Substitutions in a minibinder against the flagellar protein FliS

The starting design is a 63-residue helical minibinder modelled against FliS from Planctomycetota.

Target sequence: MSTNLNREYLEARVQTANSAQLHLMLLDGALRFGREAEKAVLRQDELAAHPALMRTLDIVEELLVGVKDQKTDLNAKLAKLYEFVYARLTSVYVNLDKQLMADALRVLEFQRETWRQACEKLTTEARDESAAAKPATKTAAPKPHLGGSPVTTPGLTLEA

Starting binder: MSKLRKILSSMSPEDGVEFLVDLIIAIVEGDDDDGELGEDFREMGDSEAQEAFVDYLVEALRQ

Predicted starting complex, target first:
């Protein structure tokens, strides 16, 4: 009964809508350092490649920690992808293999674009619901519409 | 049009994402067990595979 509310409170504090944006920011960071590493790998510049690879690996590990925090079917699939990327990058650290580097980046780029579009769709759906719904589905909790409207603030939203 | 497109269209978003994860890893590893699907994935382009992932991800994030 109230166990769900406690968990939701904790999740709201840590896992608000910001968790998807945080995941996307981590993917952006991984790609920035990963592309830096790729440039060094293409030159076979081990001294430049290793620091960039280590930063990329750190971020991929952070992605893995994040997806393993909650055991869902989605997170299991994401962990599989990021474990693959991690393994490829550790091999690149050893051998500066250009193909393995490109493999890792290809997966990261796919995921980054996937998360970018997902975040955008969620934002667009909220706006479309507002705009298309002059009658706005009238859900009992119309909190999506509230963004930053001090005039219509809390007195409106707390029907509960 | 392609075999991959037909397969994905017959799946739920969740099943499609699982299939795509396995396929992406196999293609990237250079696994040739089923090169037909690898060719279909490349021909389809990332955008259709992207759409399947995006649909599943949005659904999961919405709960």
């Amino acid at each position: 009964m109230s166990t769900n509310l406690n968990r939701e409170y904790l999740e709201a504090r840590v896992q608000t809508a910001n968790s998807a944006q945080l995941h996307l920011m981590l993917l952006d960071g991984a790609l920035r350092f990963g592309r830096e590493a790729e440039k060094a790998v293409l030159r076979q510049d081990e001294l430049a490649a290793h620091p960039a690879l280590m930063r990329t690996l750190d971020i991929v590990e952070e992605l893995l920690v994040g997806v393993k925090d909650q055991k869902t079917d989605l997170n299991a699939k994401l962990a599989k992808l990021y474990e693959f990327v991690y393994a490829r990058l550790t091999s690149v650290y050893v051998n500066l293999d250009k193909q393995l580097m490109a493999d890792a980046l290809r997966v990261l780029e796919f995921q980054r674009e996937t998360w970018r579009q997902a975040c955008e769709k969620l934002t667009t759906e909220a706006r479309d619901e507002s705009a298309a719904a002059k009658p706005a589905t009238k859900t009992a909790a119309p909190k999506p519409h509230l963004g930053g409207s001090p005039v219509t603030t809390p007195g409106l939203t707390l029907e509960a | 049009m392609s075999k991959l497109r037909k397969i994905l269209s017959s799946m739920s978003p969740e099943d499609g994402v699982e299939f795509l994860v396995d396929l992406i890893i196999a293609i990237v590893e250079g696994d040739d067990d089923d090169g037909e699907l690898g060719e279909d994935f490349r021909e389809m382009g990332d955008s259709e595979a992207q759409e399947a992932f995006v649909d599943y991800l949005v659904e999961a994030l919405r709960q």

The binder lays its second and fourth helices against a helical face of the target. The second runs along the target's Lys77, Lys80, Leu81 and Phe84, and the fourth follows the stretch from Phe110 to Glu125. Structures and outcomes alike are computed, not measured in the lab. Each mutant is built on the current lead, initially the starting design, and compared with it.

The first mutant is Q50V. Binder Gln50 packs against the target's Phe110 and Glu113 and hydrogen-bonds to Thr114 and the Phe110 backbone. The mutant ranks lower, and no reliable binding mode emerges. Valine's side chain cannot form hydrogen bonds, so those of the glutamine probably help to position the helix.

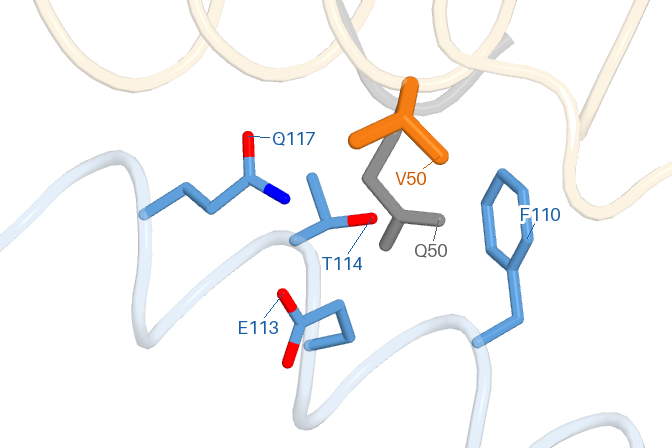
Q50V beside target Phe110, Glu113 and Thr114, with the old side chain gray, the new one orange and target residues blue. Only one of the repeated predictions is pictured each time, with dashes for its possible hydrogen bonds; the description keeps to bonds found in a majority of the models.

V28A and D46E come together. Binder Val28 rests on the target's Phe84 and Asp103, while Asp46 only grazes Phe110. The predicted effect is positive, and this mutant becomes the lead. Ala28 now meets the target's Arg106, and Glu46 packs on Phe110. An easier fit for alanine or the longer reach of glutamate could be responsible.

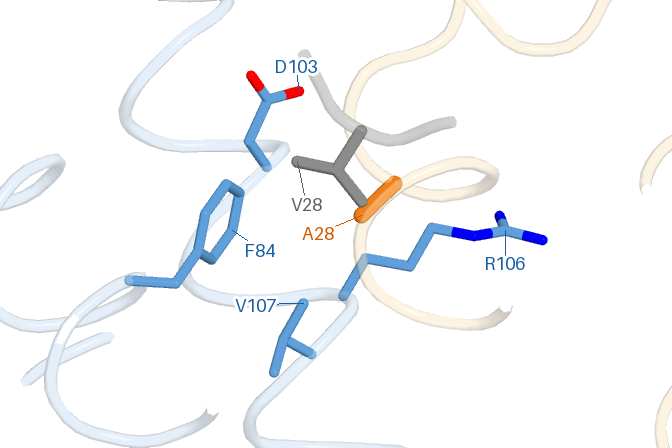
V28A with target Phe84, Asp103, Arg106 and Val107.

Next are E14P and E18Q. Binder Glu14 touches the target's Leu74, Lys77 and like-charged Asp73, and Glu18 forms salt bridges with Lys77 and Lys80. Predicted affinity decreases. Pro14 makes only glancing contact, and Gln18 still lies against Lys77 but without either bridge. Lost packing and charge pairing may outweigh any relief from repulsion.

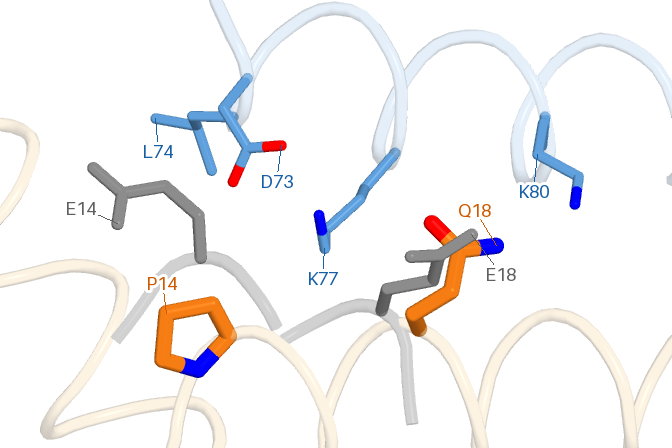
E14P and E18Q with target Asp73, Leu74, Lys77 and Lys80.

Another mutant combines E29Y and V58F. Binder Glu29 lies against the target's Phe84 and pairs with Arg88, while Val58 contacts Ala118 and Lys121. It is inferior by the score. Tyr29 packs on Phe84 and Arg88, with a backbone hydrogen bond to the arginine, and Phe58 trades Ala118 for Leu122 and Glu125. Binder Glu18 also loses hold of Lys77, so the bulky rings may shift the binder.

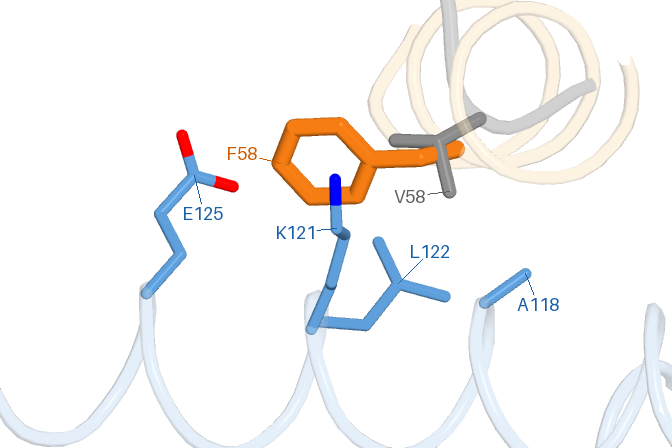
V58F with target Ala118, Lys121, Leu122 and Glu125.

E18Q returns, now with V54Q. Binder Glu18 bridges the two target lysines, and Val54 nestles among Thr114, Gln117, Ala118 and Lys121. Predicted affinity decreases sharply, and the binder cannot be placed with confidence. E18Q did less harm with its previous partner, which suggests, without proof, that a long polar chain fits poorly at 54.

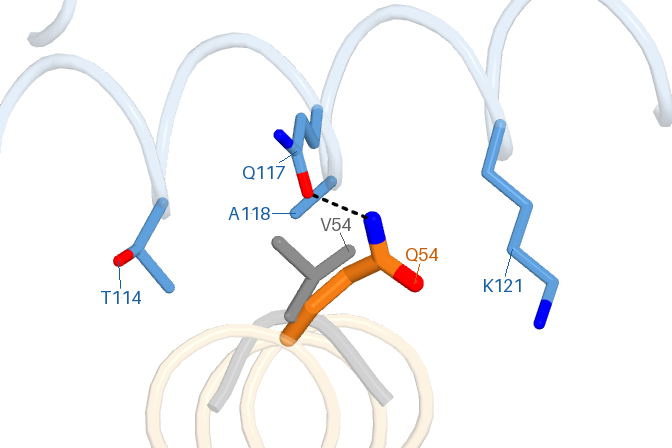
V54Q with target Thr114, Gln117, Ala118 and Lys121.

In the D15E and R62E mutant, the residues replaced are binder Asp15, which brushes the target's Lys77, and Arg62, which pairs with Glu125. The combination ranks lower. Glu15 finds no lasting contact. Glu62 touches Leu122 and forms a salt bridge with the target's Arg13, but it also sits near Glu125, and that repulsion may cancel the gain.

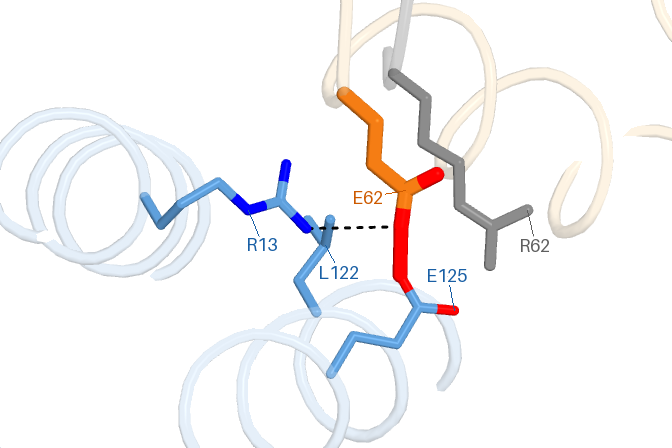
R62E with target Arg13, Leu122 and Glu125.

Q50N and L57Y both alter the fourth helix, where binder Gln50 hydrogen-bonds to the target's Phe110 and Thr114, and Leu57 contacts Leu74, Trp115 and Ala118. The pair is predicted to be deleterious. Asn50 keeps the bond to Thr114 but loses the one to the Phe110 backbone, probably for lack of reach. Tyr57 gains a hydrogen bond to Gln111 while giving up Leu74 and Ala118. Either loss could matter.

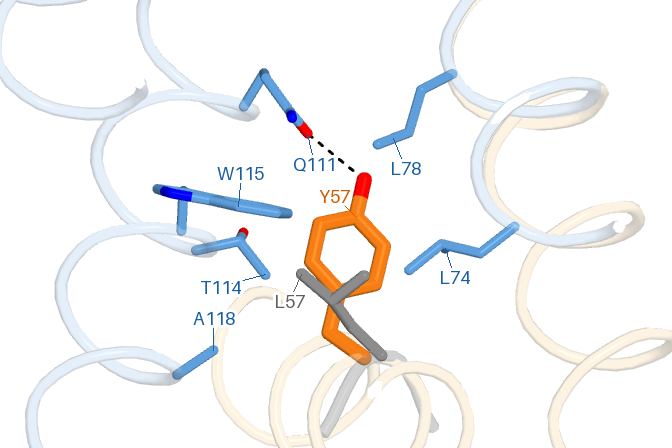
L57Y with target Leu74, Gln111, Thr114, Trp115 and Ala118.

The single substitution I24A shortens a binder side chain that rests on the target's Phe110. The predicted effect is strongly negative, with no dependable arrangement of the complex. A methyl group is probably too small to cover the aromatic ring, making this hydrophobic contact a likely anchor.

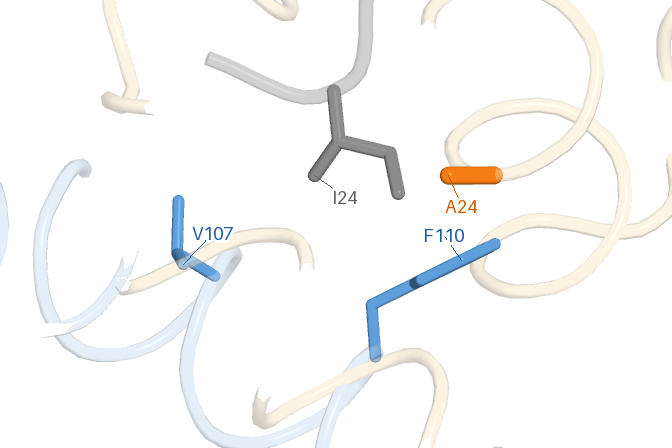
I24A laid onto the earlier design's pose, with target Val107 and Phe110.

A28S is combined with F53I. Binder Ala28 touches the target's Arg106, and Phe53 lies against Phe110 and Thr114. The mutant is far inferior by the score, and its placement is uncertain. Removing the binder's ring from beside Phe110 is a plausible cause, although the new hydroxyl at 28 may contribute.

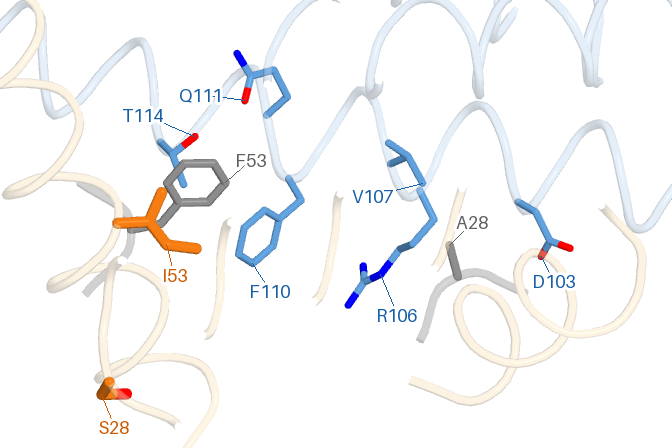
A28S and F53I with target Asp103, Arg106, Phe110 and Thr114.

E18N and E46L remove two acidic groups, those of binder Glu18, paired with the target's Lys77 and Lys80, and Glu46, which rests on Phe110. Predicted affinity decreases. Leu46 keeps the Phe110 contact, whereas Asn18 touches Lys77 without either salt bridge. The missing charge at 18 is the more visible explanation.

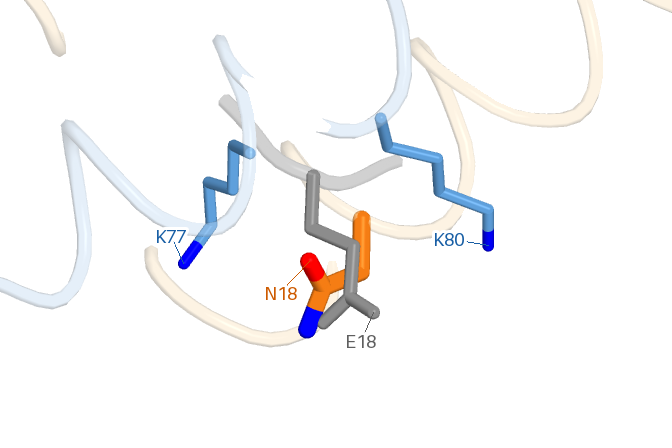
E18N with target Lys77 and Lys80.

V17Y and R62H replace binder Val17, which contacts the target's Leu74, and Arg62, the partner of Glu125. This mutant ranks lower. Tyr17 still packs only on Leu74, and His62 offers Glu125 a hydrogen bond in place of a salt bridge. The binder's Glu18 and Glu29 also lose their bridges to Lys80 and Arg88, so weaker charge pairing may be the cost.

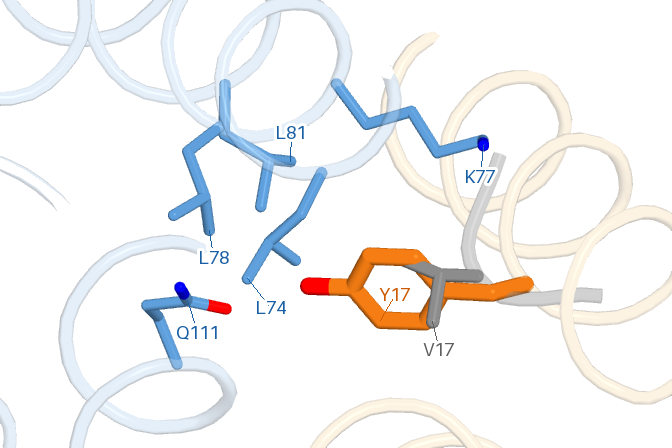
V17Y with target Leu74, Lys77, Leu78 and Leu81.

E18Y accompanies F41I. Binder Glu18 pairs with the target's lysines, while Phe41, in the third helix, has no persistent target contact. The predicted effect is negative. Tyr18 leans on Lys77 but cannot replace the salt bridges, and a new bridge from binder Glu46 to Arg106 apparently fails to compensate. Ile41 stays off the target, though it could affect the binder's own packing.

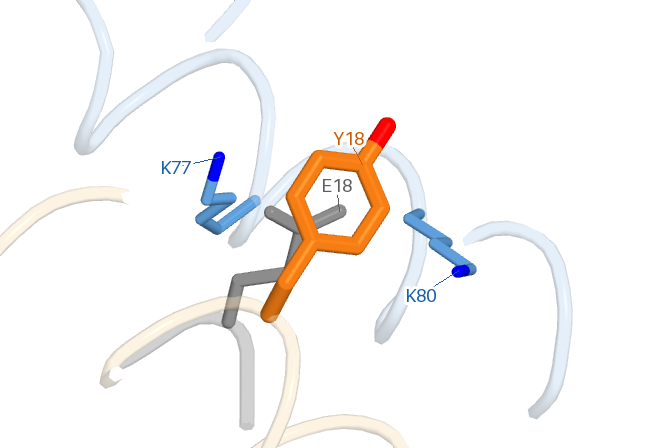
E18Y with target Lys77 and Lys80.

E29T alone replaces the binder glutamate that packs on the target's Phe84 and pairs with Arg88. It is predicted to be beneficial and is carried into the lead. Thr29 gives up the salt bridge, keeps Phe84 and adds contact with Asp103. A compact, neutral residue may suit the neighbourhood of this aspartate better than an acid or the bulky tyrosine tried earlier.

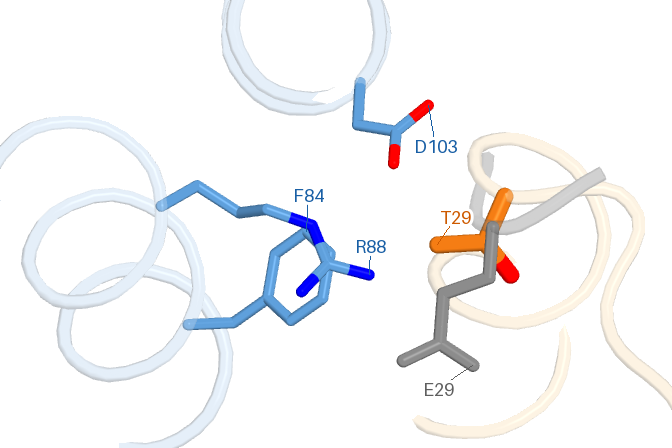
E29T with target Phe84, Arg88 and Asp103.

E14N and E18M neutralize binder Glu14, close to the target's acidic Asp73, and Glu18, which bridges Lys77 and Lys80. The mutant is inferior by the score. Asn14 turns the repulsion into a hydrogen bond with Asp73, but Met18 merely packs on Lys77. Once again the lost salt bridges are a likely reason.

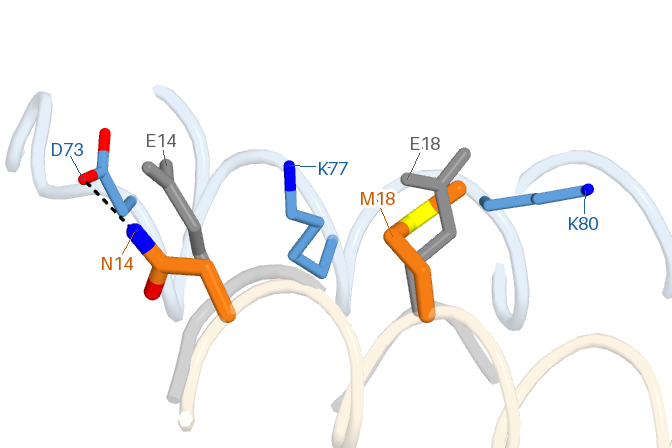
E14N and E18M with target Asp73, Lys77 and Lys80.

V21N and I24V change binder residues that touch the target's Leu81 and Phe110, respectively. Predicted affinity increases, and both join the lead. Asn21 retains Leu81 and hydrogen-bonds to the Lys77 backbone, while Val24 contacts both Leu81 and Phe110. Binder Val17 and Ala49 also gain contact with Leu78 and Phe110, suggesting a closer fit. Valine appears to keep enough bulk where alanine did not, but the two substitutions cannot be credited separately.

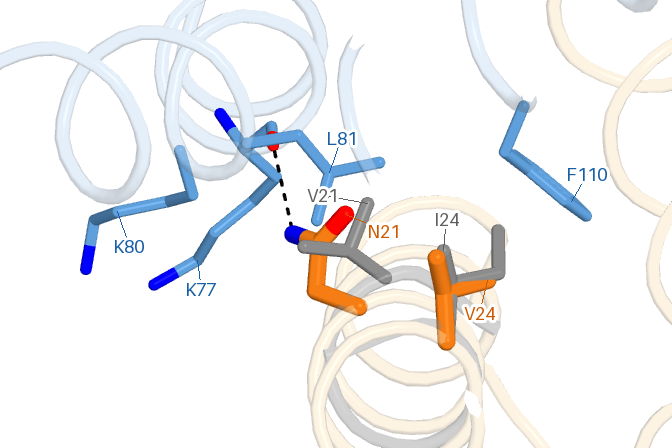
V21N and I24V with target Lys77, Lys80, Leu81 and Phe110.

L4I and S47E affect binder residues in the first and fourth helices, neither in regular contact with the target. The mutant ranks far lower. The new side chains also stay clear, though binder Glu14, Val17 and Thr29 lose packing on the target's Leu74, Leu78 and Asp103. These small changes do not readily explain so large a drop.

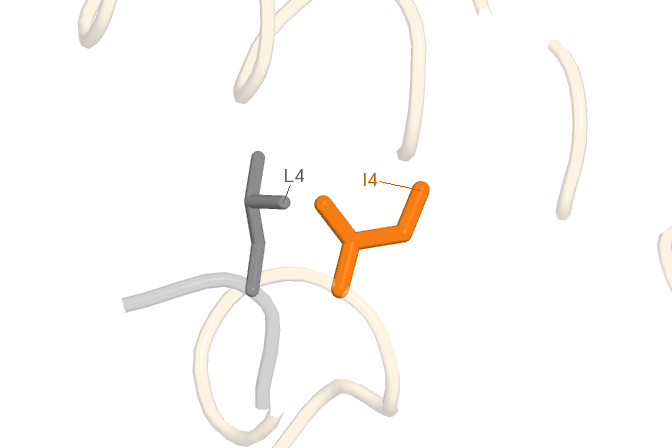
L4I, with no target residue close enough to be drawn.

The best design overall carries V21N, I24V, V28A, E29T and D46E. It ranks far higher than the starting design, and its interface is predicted with confidence.

Final binder: MSKLRKILSSMSPEDGVEFLNDLVIAIATGDDDDGELGEDFREMGESEAQEAFVDYLVEALRQ

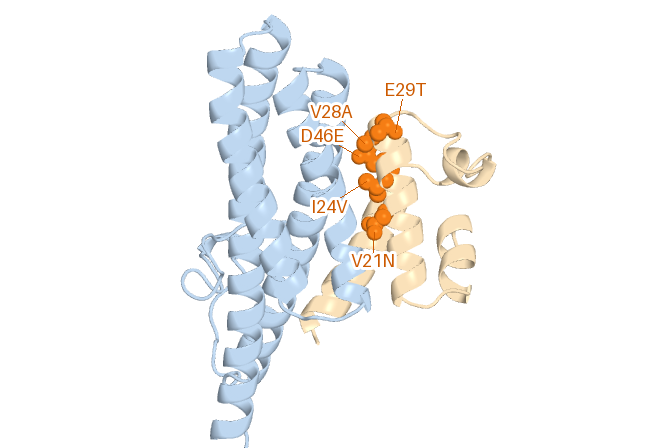
The final complex, with the target pale blue, the binder pale orange and side chains that differ from the start as orange spheres.

The predictions favor a binder that surrounds the target's Phe110 and Leu81, using a branched hydrophobic residue at 24, an aromatic ring at 53 and the packing of Ile25 and Glu46. Gln50 supplies hydrogen bonds to Thr114 and the Phe110 backbone, and aliphatic residues at 54, 57, 58 and 61 cover the stretch from Thr114 to Leu122. Along the second helix, the predictions favor asparagine at 21, toward the Lys77 backbone, and small neutral residues at 28 and 29, beside Arg106 and Asp103.

At the edges, they favor keeping the binder's Arg62 opposite Glu125, and Glu18 near Lys77. Every mutant replacing Glu18 ranks lower, although each carries another substitution and the final model no longer shows its salt bridges. The clearest things to avoid are alanine at 24 and valine at 50. Evidence from paired substitutions also argues against large rings at 17, 29, 57 and 58, a long polar chain at 54, and removing the ring at 53.